The target was a 2'-5' RNA ligase family protein from Terrimonas ferruginea: METSAHPVMRSQTAEGLYEYFLVAPPDEAVCEQLEREKELFYDRYGQPKPRTGKPFLTVSGFWAHDEMEDTLIRWLQRITGDIKSFRLMLNGFAACPPRHLCVGIDESKELRQLAAGLQPIDTYVQSNACPPVRFFKQPHLPLAGSLPQGVYERVVNDYAQKPFEASFYLTELVLLRRRKGYENNRQVAVFRLQPA

The starting design was a minibinder of 78 residues: MKIFDYYDDEDAGAIIEKVITMAENGKPLTKKQLEAFIFVMSHGGGEYLIDDELIEKLGISREEFWDKYMEVVFRYAR

A model of the two together, with the target as the first chain:
């Protein structure tokens, strides 16, 4: 029995393909500070506060098939196992298209070195005909998003010179995955860095 | 205010804002506009900012959006 558009086949081409994110959670103190700022923000602008969960600093993103996952985890364990924990400085606010307010993170040699150390992951991913690994050149932490245009314009102006200062040690990386937008992110592995 | 330049092309931000503005005004997006939006979001690494609220504003189903996302990403990746 065949449907009018496409028969549903059990072996779909996208099955087993995931989008992966390598992320760094802030520590509890920074998370609390960010949550307080978020609450003040939504109250000030009369916007409904979405339920967004804990913020993450995204270090990289990539697509891979699930049969590649064990190899990816093994490489990440090796790469991160040689890296010492390092401090990140949060400084000020910035606008993130589309219609987002974010907290900026100061330039970090250690973060750039971490990203550069992921080259074997990029080589492996591309050798399996997946798109290149993405590395984000301006790391940031999202604070508020999907703002209406008029609110966004006010926010950009109001936050232009507003101070924000925090820091945390990046002590672990978390590998998350999601199937092409059908599932929430699922934690796959945690990689603890060496003590500073 | 500093605008994060995680897109290499200053026009990328303008494309994003145009598409979102059109969607908010109830104007239908063309397939080319949706593809351009996806290209600049994925090229700049902004895909983690795409949530259900944003997709709802675009006026298409979650399934349709992510299917198109995959099509565009793999077309332009190689």
């Amino acid at each position: 029995m065949e449907t009018s558009a496409h028969p549903v086949m059990r072996s779909q081409t996208a099955e087993g393909l995931y989008e992966y994110f390598l992320v760094a959670p802030p520590d509890e103190a920074v998370c609390e500070q960010l949550e307080r700022e978020k609450e003040l923000f939504y109250d000030r602008y009369g916007q409904p506060k979405p339920r967004t969960g804990k913020p993450f600093l995204t270090v990289s993103g990539f697509w891979a098939h699930d049969e590649m996952e064990d190899t990816l985890i093994r490489w990440l364990q090796r790469i991160t196992g040689d890296i010492k924990s390092f401090r990140l400085m949060l400084n000020g606010f910035a606008a993130c298209p589309p219609r987002h307010l974010c907290v900026g993170i100061d330039e970090s040699k250690e973060l750039r070195q971490l990203a550069a150390g992921l080259q074997p992951i990029d080589t492996y991913v591309q050798s399996n005909a997946c798109p290149p690994v993405r590395f984000f050149k301006q790391p940031h932490l999202p604070l508020a998003g999907s703002l209406p245009q008029g609110v966004y314009e006010r926010v950009v102006n109001d936050y232009a010179q507003k101070p924000f200062e925090a820091s945390f040690y990046l002590t672990e990386l978390v590998l998350l995955r999601r199937r092409k937008g059908y599932e929430n992110n699922r934690q796959v592995a945690v990689f603890r860095l060496q003590p500073a | 205010m500093k605008i994060f330049d995680y897109y290499d092309d200053e026009d990328a931000g303008a494309i994003i804002e145009k598409v979102i503005t059109m969607a908010e005004n109830g104007k239908p997006l063309t397939k080319k506009q949706l593809e351009a939006f996806i290209f600049v979001m994925s090229h700049g690494g902004g895909e983690y900012l795409i949530d259900d609220e944003l997709i709802e504003k675009l006026g298409i189903s979650r399934e349709e959006f992510w299917d198109k996302y995959m099509e565009v990403v793999f077309r332009y990746a190689r």

All mutations were in the binder. Residues numbered above 78 belong to the target, and lower-numbered target residues are identified as such. The structures and binding effects described here were computed by a predictive model, not measured at the bench.

The binder's N-terminal loop lay along a target strand, with Met1 among Phe93, Val156 and Tyr159, and Phe4 pairing its backbone with Ala95. Its first helix covered Pro97, Pro98 and Arg99, while a central loop reached His140 and Arg134. Its fourth helix rested on a largely nonpolar patch formed by target Leu17, Trp63 and Pro131.

The first mutant, Thr21 to Asp in the first helix with Gly45 to Gln in the central loop, ranked worse than the start. Thr21 had hydrogen-bonded to Arg99, and Gly45 had grazed Phe136. The mutant could not be placed reliably on the target, so its contacts offered no explanation.

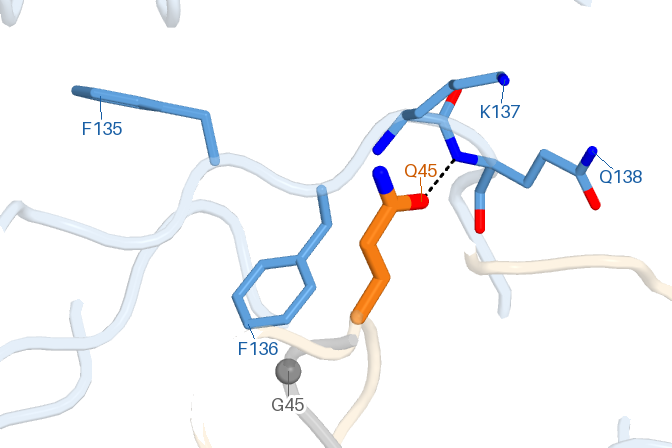
Gly45 to Gln, with the old residue in gray, the new in orange, and target Phe135, Phe136, Lys137 and Gln138 in blue. The close-ups each come from a single predicted structure, whose polar contacts are dashed; the text counts only contacts that most of the models share.

With Asp5 to Ser and Arg78 to Lys, in the terminal loops, the modelled interface improved, and this mutant became the current lead. Position 5 kept its backbone hydrogen bond to Gln138, whereas Lys78 gave up arginine's bond to the Gln126 backbone. Binder Tyr7 and Glu17 gained contacts around Pro97, which may have outweighed that loss.

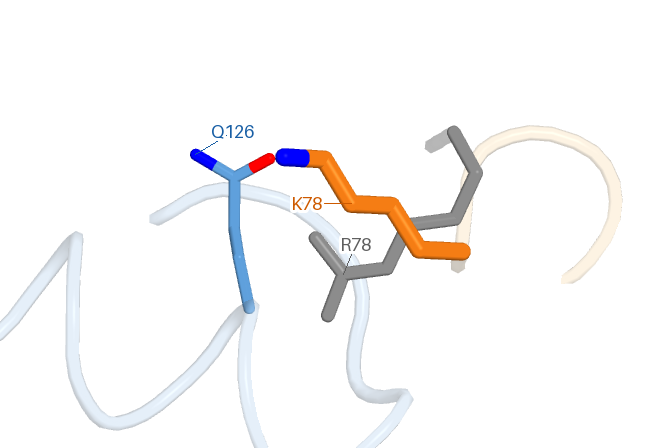
Arg78 to Lys near target Gln126, with the old binder overlaid on the new pose.

Ile20 to Met in the first helix and Tyr48 to His in the central loop strengthened predicted binding, and both were carried forward. The longer, flexible methionine settled against Pro98, which isoleucine had scarcely reached. Histidine preserved the hydrogen bond to His140 and the contact with target Phe21, leaving Pro142 for target Thr58 and Phe136. Either mutation could have supplied the benefit.

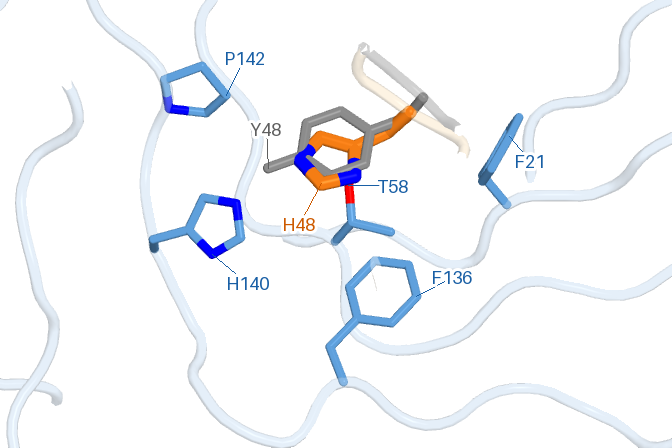
Tyr48 to His among target Phe21, Thr58, Phe136, His140 and Pro142.

Met1 to Leu, paired with Leu54 to Arg in the third helix, ranked far worse. Met1 had occupied a hydrophobic pocket and Leu54 had leaned on Pro98, but the mutant had no dependable binding geometry. A branched chain in the pocket or a charge beside the proline might have been responsible.

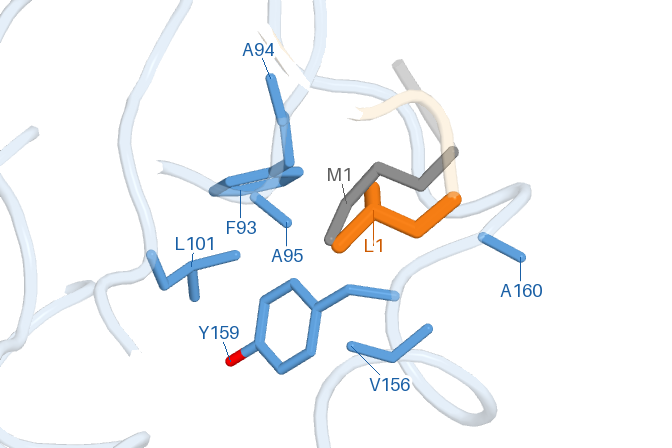
Met1 to Leu amid target Phe93, Leu101, Val156 and Tyr159.

For Val73 to Leu in the fourth helix, the predicted effect was negative. Leucine retained Pro131 and added target Trp63, but binder Trp66, Met70 and Phe74 each lost a contact, in Phe74's case with that same tryptophan. The larger side chain apparently gained its place at its neighbours' expense.

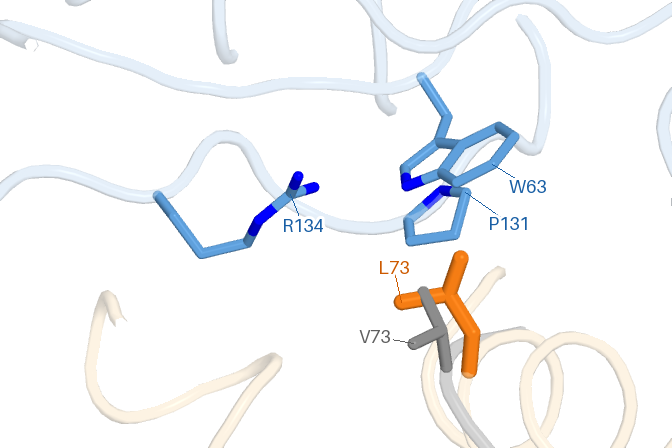
Val73 to Leu beside target Trp63, Pro131 and Arg134.

Asp8 to Glu in the N-terminal loop left predicted binding essentially unchanged and was not adopted. Both acids formed a salt bridge with Lys137, suggesting that this flexible pairing could accommodate an extra methylene group.

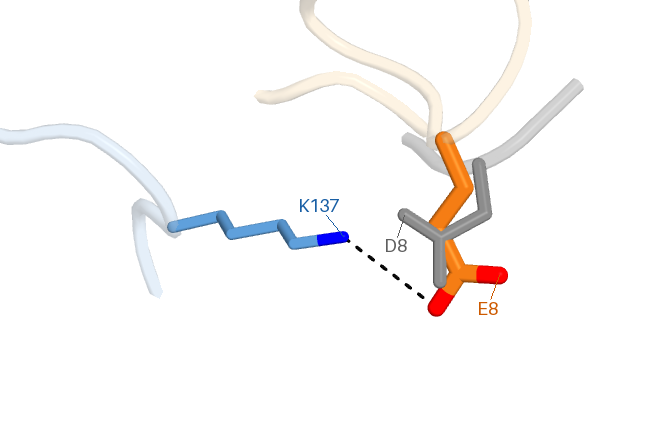
Asp8 to Glu opposite target Lys137.

When His48 to Tyr was combined with Ala77 to Ser near the C terminus, the modelled interface deteriorated sharply. Tyrosine still bonded to His140 but exchanged target Thr58 for Pro142, while the more polar serine kept Pro131 and lost Cys130. Binder Leu54, Trp66 and Phe74 also shed contacts. This was consistent with a preference for histidine at position 48, although serine could have shared the blame.

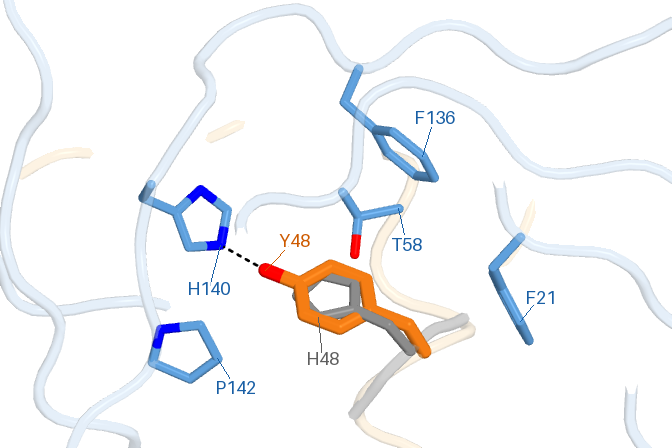
His48 to Tyr among target Phe21, Thr58, Phe136, His140 and Pro142.

The mutant carrying Met1 to Ala and Phe74 to Asn was expected to be a much weaker binder. Alanine only brushed Ala160 in the pocket that methionine had filled. In the fourth helix, asparagine made no lasting contact where phenylalanine had spanned target Leu17, Trp63, Cys130 and Pro131. Lost hydrophobic burial was the likely cause, though the two sites could not be weighed separately.

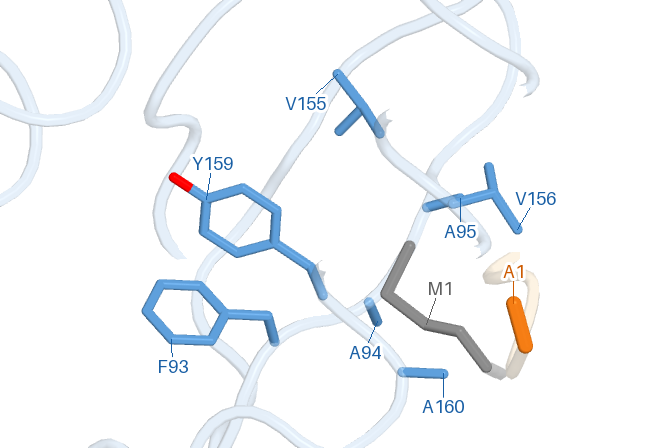
Met1 to Ala amid target Phe93, Val156, Tyr159 and Ala160.

Met70 to Ile, in the fourth helix, ranked better and became the current lead. Isoleucine touched the same target residues, Leu17, Trp63 and Lys180, while binder Tyr69 gained target Glu19 and binder Val73 gained target Trp63. The compact, branched side chain may have let the helix seat more closely.

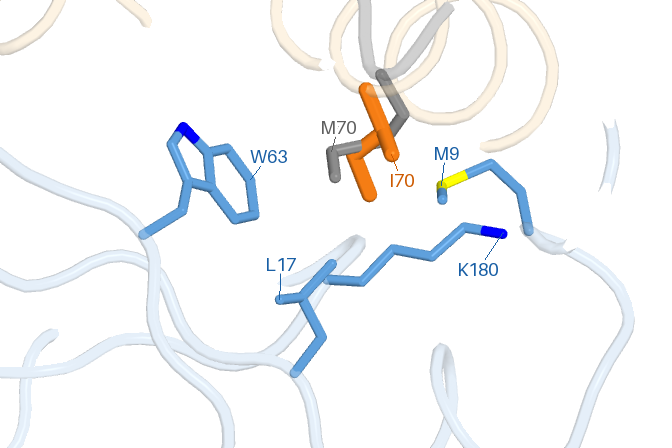
Met70 to Ile against target Met9, Leu17, Trp63 and Lys180.

Gly45 to Gln together with Glu63 to Lys in the fourth helix weakened predicted binding. Glutamine went beyond glycine's glancing contact with Phe136 to hydrogen-bond with the backbones of Lys137 and Gln138. Binder position 63 had no persistent target partner in either form. Apart from binder Tyr69 losing its packing against target Glu19, the contacts did little to explain the decline.

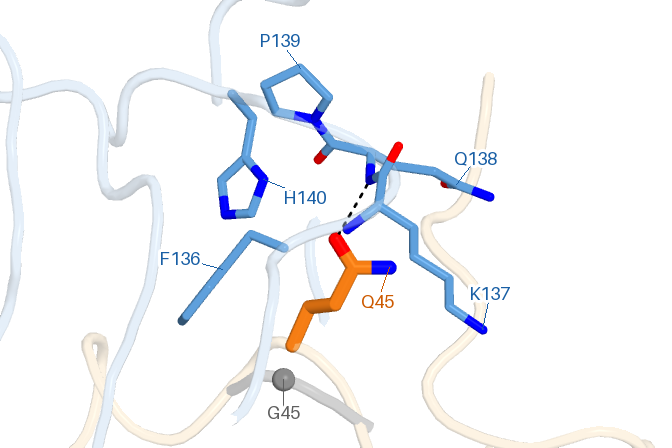
Gly45 to Gln alongside target Phe136, Lys137 and Gln138.

The loop mutations Phe4 to Tyr and Leu49 to Met had a roughly neutral predicted effect and were not retained. Tyrosine reproduced phenylalanine's packing and its backbone pairing with Ala95. Methionine kept leucine's partners, His100 and Pro142, and added Pro98. Both sites seemed to tolerate conservative replacement.

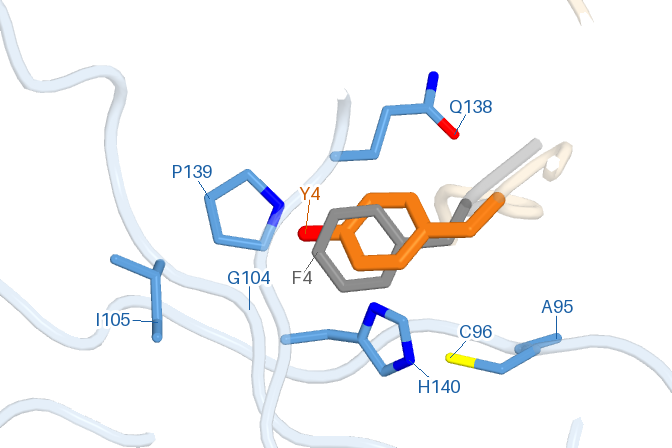
Phe4 to Tyr near target Ala95, Cys96, Gly104, Gln138 and His140.

Thr21 to Asp and Gly45 to Gln, now made in the current lead, ranked worse. Aspartate turned the hydrogen bond with Arg99 into a salt bridge, and glutamine bonded to the Lys137 backbone, but binder Asp51, Leu54 and Tyr69 lost contacts. Because binder Glu17 and Glu24 already paired with Arg99, a third acid may have crowded negative charge around it.

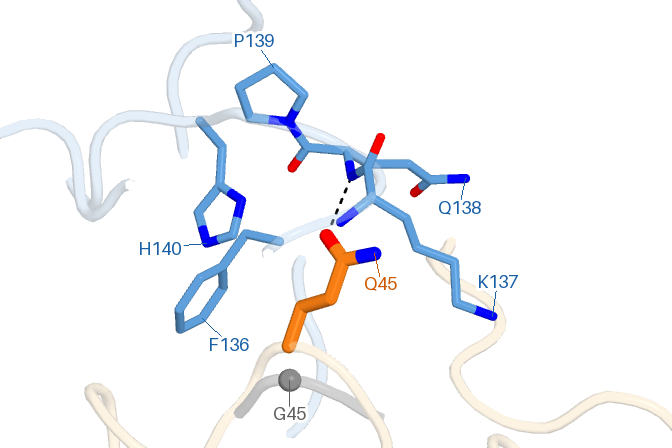
Gly45 to Gln beside the target segment from Phe136 to His140.

With Glu63 to Lys and Trp66 to Asp, both in the fourth helix, the modelled interface deteriorated. Binder position 63 remained without a steady partner. Tryptophan had covered target Trp63, Arg178, Lys180 and Gly181, whereas aspartate reached only Lys180 and the Gly181 backbone. Its new hydrogen bond there probably could not replace a broad aromatic surface, although the lysine may also have contributed.

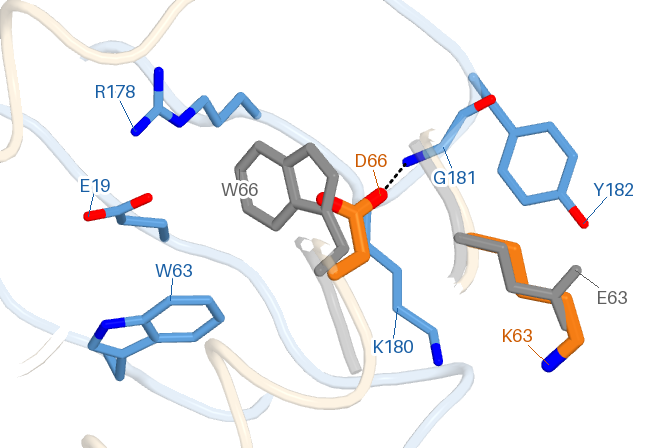
Trp66 to Asp and Glu63 to Lys, with target Trp63, Arg178, Lys180 and Gly181.

Gly45 to Gln alone ranked about level with the current lead, which was kept. Glutamine lay against Phe136 and bonded to the Lys137 backbone, while binder Asp8 lost its salt bridge to that lysine, perhaps an even trade. This pointed to Glu63 to Lys and Thr21 to Asp, alone or in concert with glutamine, as the liabilities in the earlier pairs.

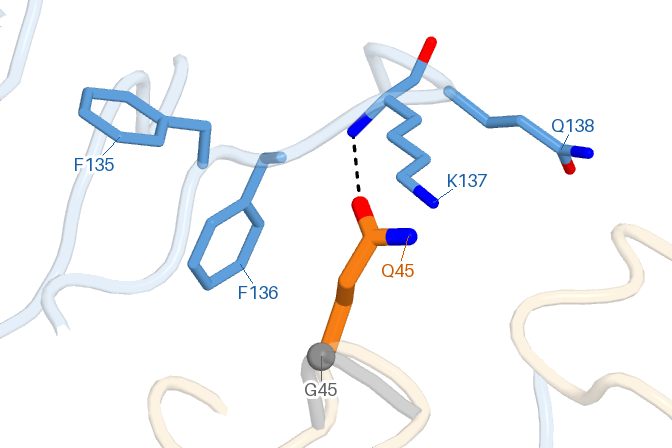
Gly45 to Gln next to target Phe135, Phe136, Lys137 and Gln138.

Thr21 to Asp with its neighbour Met22 to Lys had a negative predicted effect. Aspartate again replaced threonine's hydrogen bond with a salt bridge to Arg99, and position 22 held no stable target contact before or after. Binder Asp8 lost its bridge to Lys137. Every mutant containing Asp21 had ranked worse, though none tested it alone.

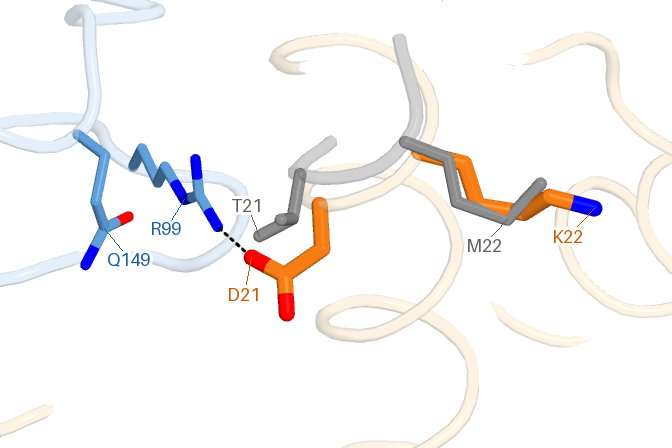
Thr21 to Asp and Met22 to Lys, with target Arg99 and Gln149.

Gly45 to Gln with Trp66 to Asp made predicted binding far weaker. Glutamine bonded to the backbones of Phe135 and Lys137, but aspartate retained only a faint touch on Lys180, and binder Asp51 and Asp52 lost contacts with Glu183. Since glutamine alone had been neutral, removing the tryptophan was the probable cause.

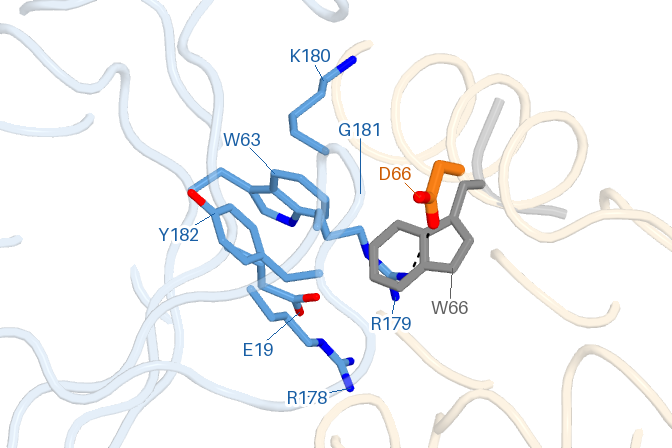
Trp66 to Asp near target Trp63, Arg178, Lys180 and Gly181.

The best design overall carried Asp5 to Ser, Ile20 to Met, Tyr48 to His, Met70 to Ile and Arg78 to Lys. It ranked far better than the start, and its interface was predicted with confidence. Its sequence was: MKIFSYYDDEDAGAIIEKVMTMAENGKPLTKKQLEAFIFVMSHGGGEHLIDDELIEKLGISREEFWDKYIEVVFRYAK

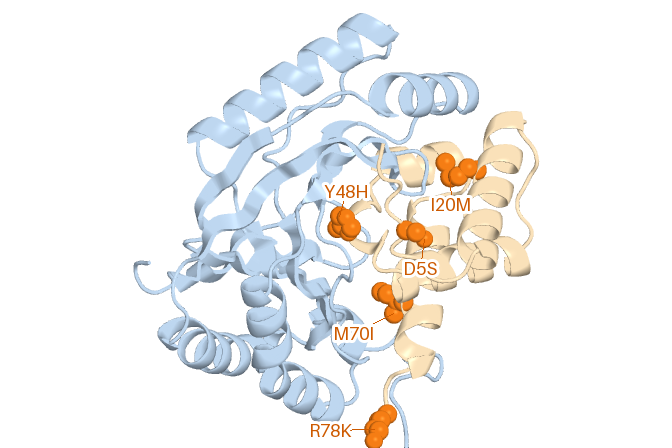
The final complex, with the target in pale blue, the binder in pale orange and side chains that differ from the start as orange spheres.

The predictions favored a binder anchored by hydrophobic side chains at both ends. At the N terminus this meant methionine at position 1, in the pocket beside Phe93, and an aromatic ring at position 4. In the fourth helix it meant the large aromatics Trp66 and Phe74, with compact Ile70 and Val73 between them, gathered around target Trp63. Elsewhere, the preferred design placed Met20 on Pro98 and His48 against His140, a pair that arrived together. It also kept a nonpolar residue at position 49, an acid at position 8 for Lys137, and neutral Thr21 between the glutamates holding Arg99.

The predictions disfavored mutants that replaced Met1, exchanged the aromatic anchors for small polar residues, enlarged Val73, or put aspartate at binder position 21 or lysine at binder position 63. Extra hydrogen bonds from position 45 brought no predicted gain, and a new contact appeared to be worth little when existing ones were lost with it.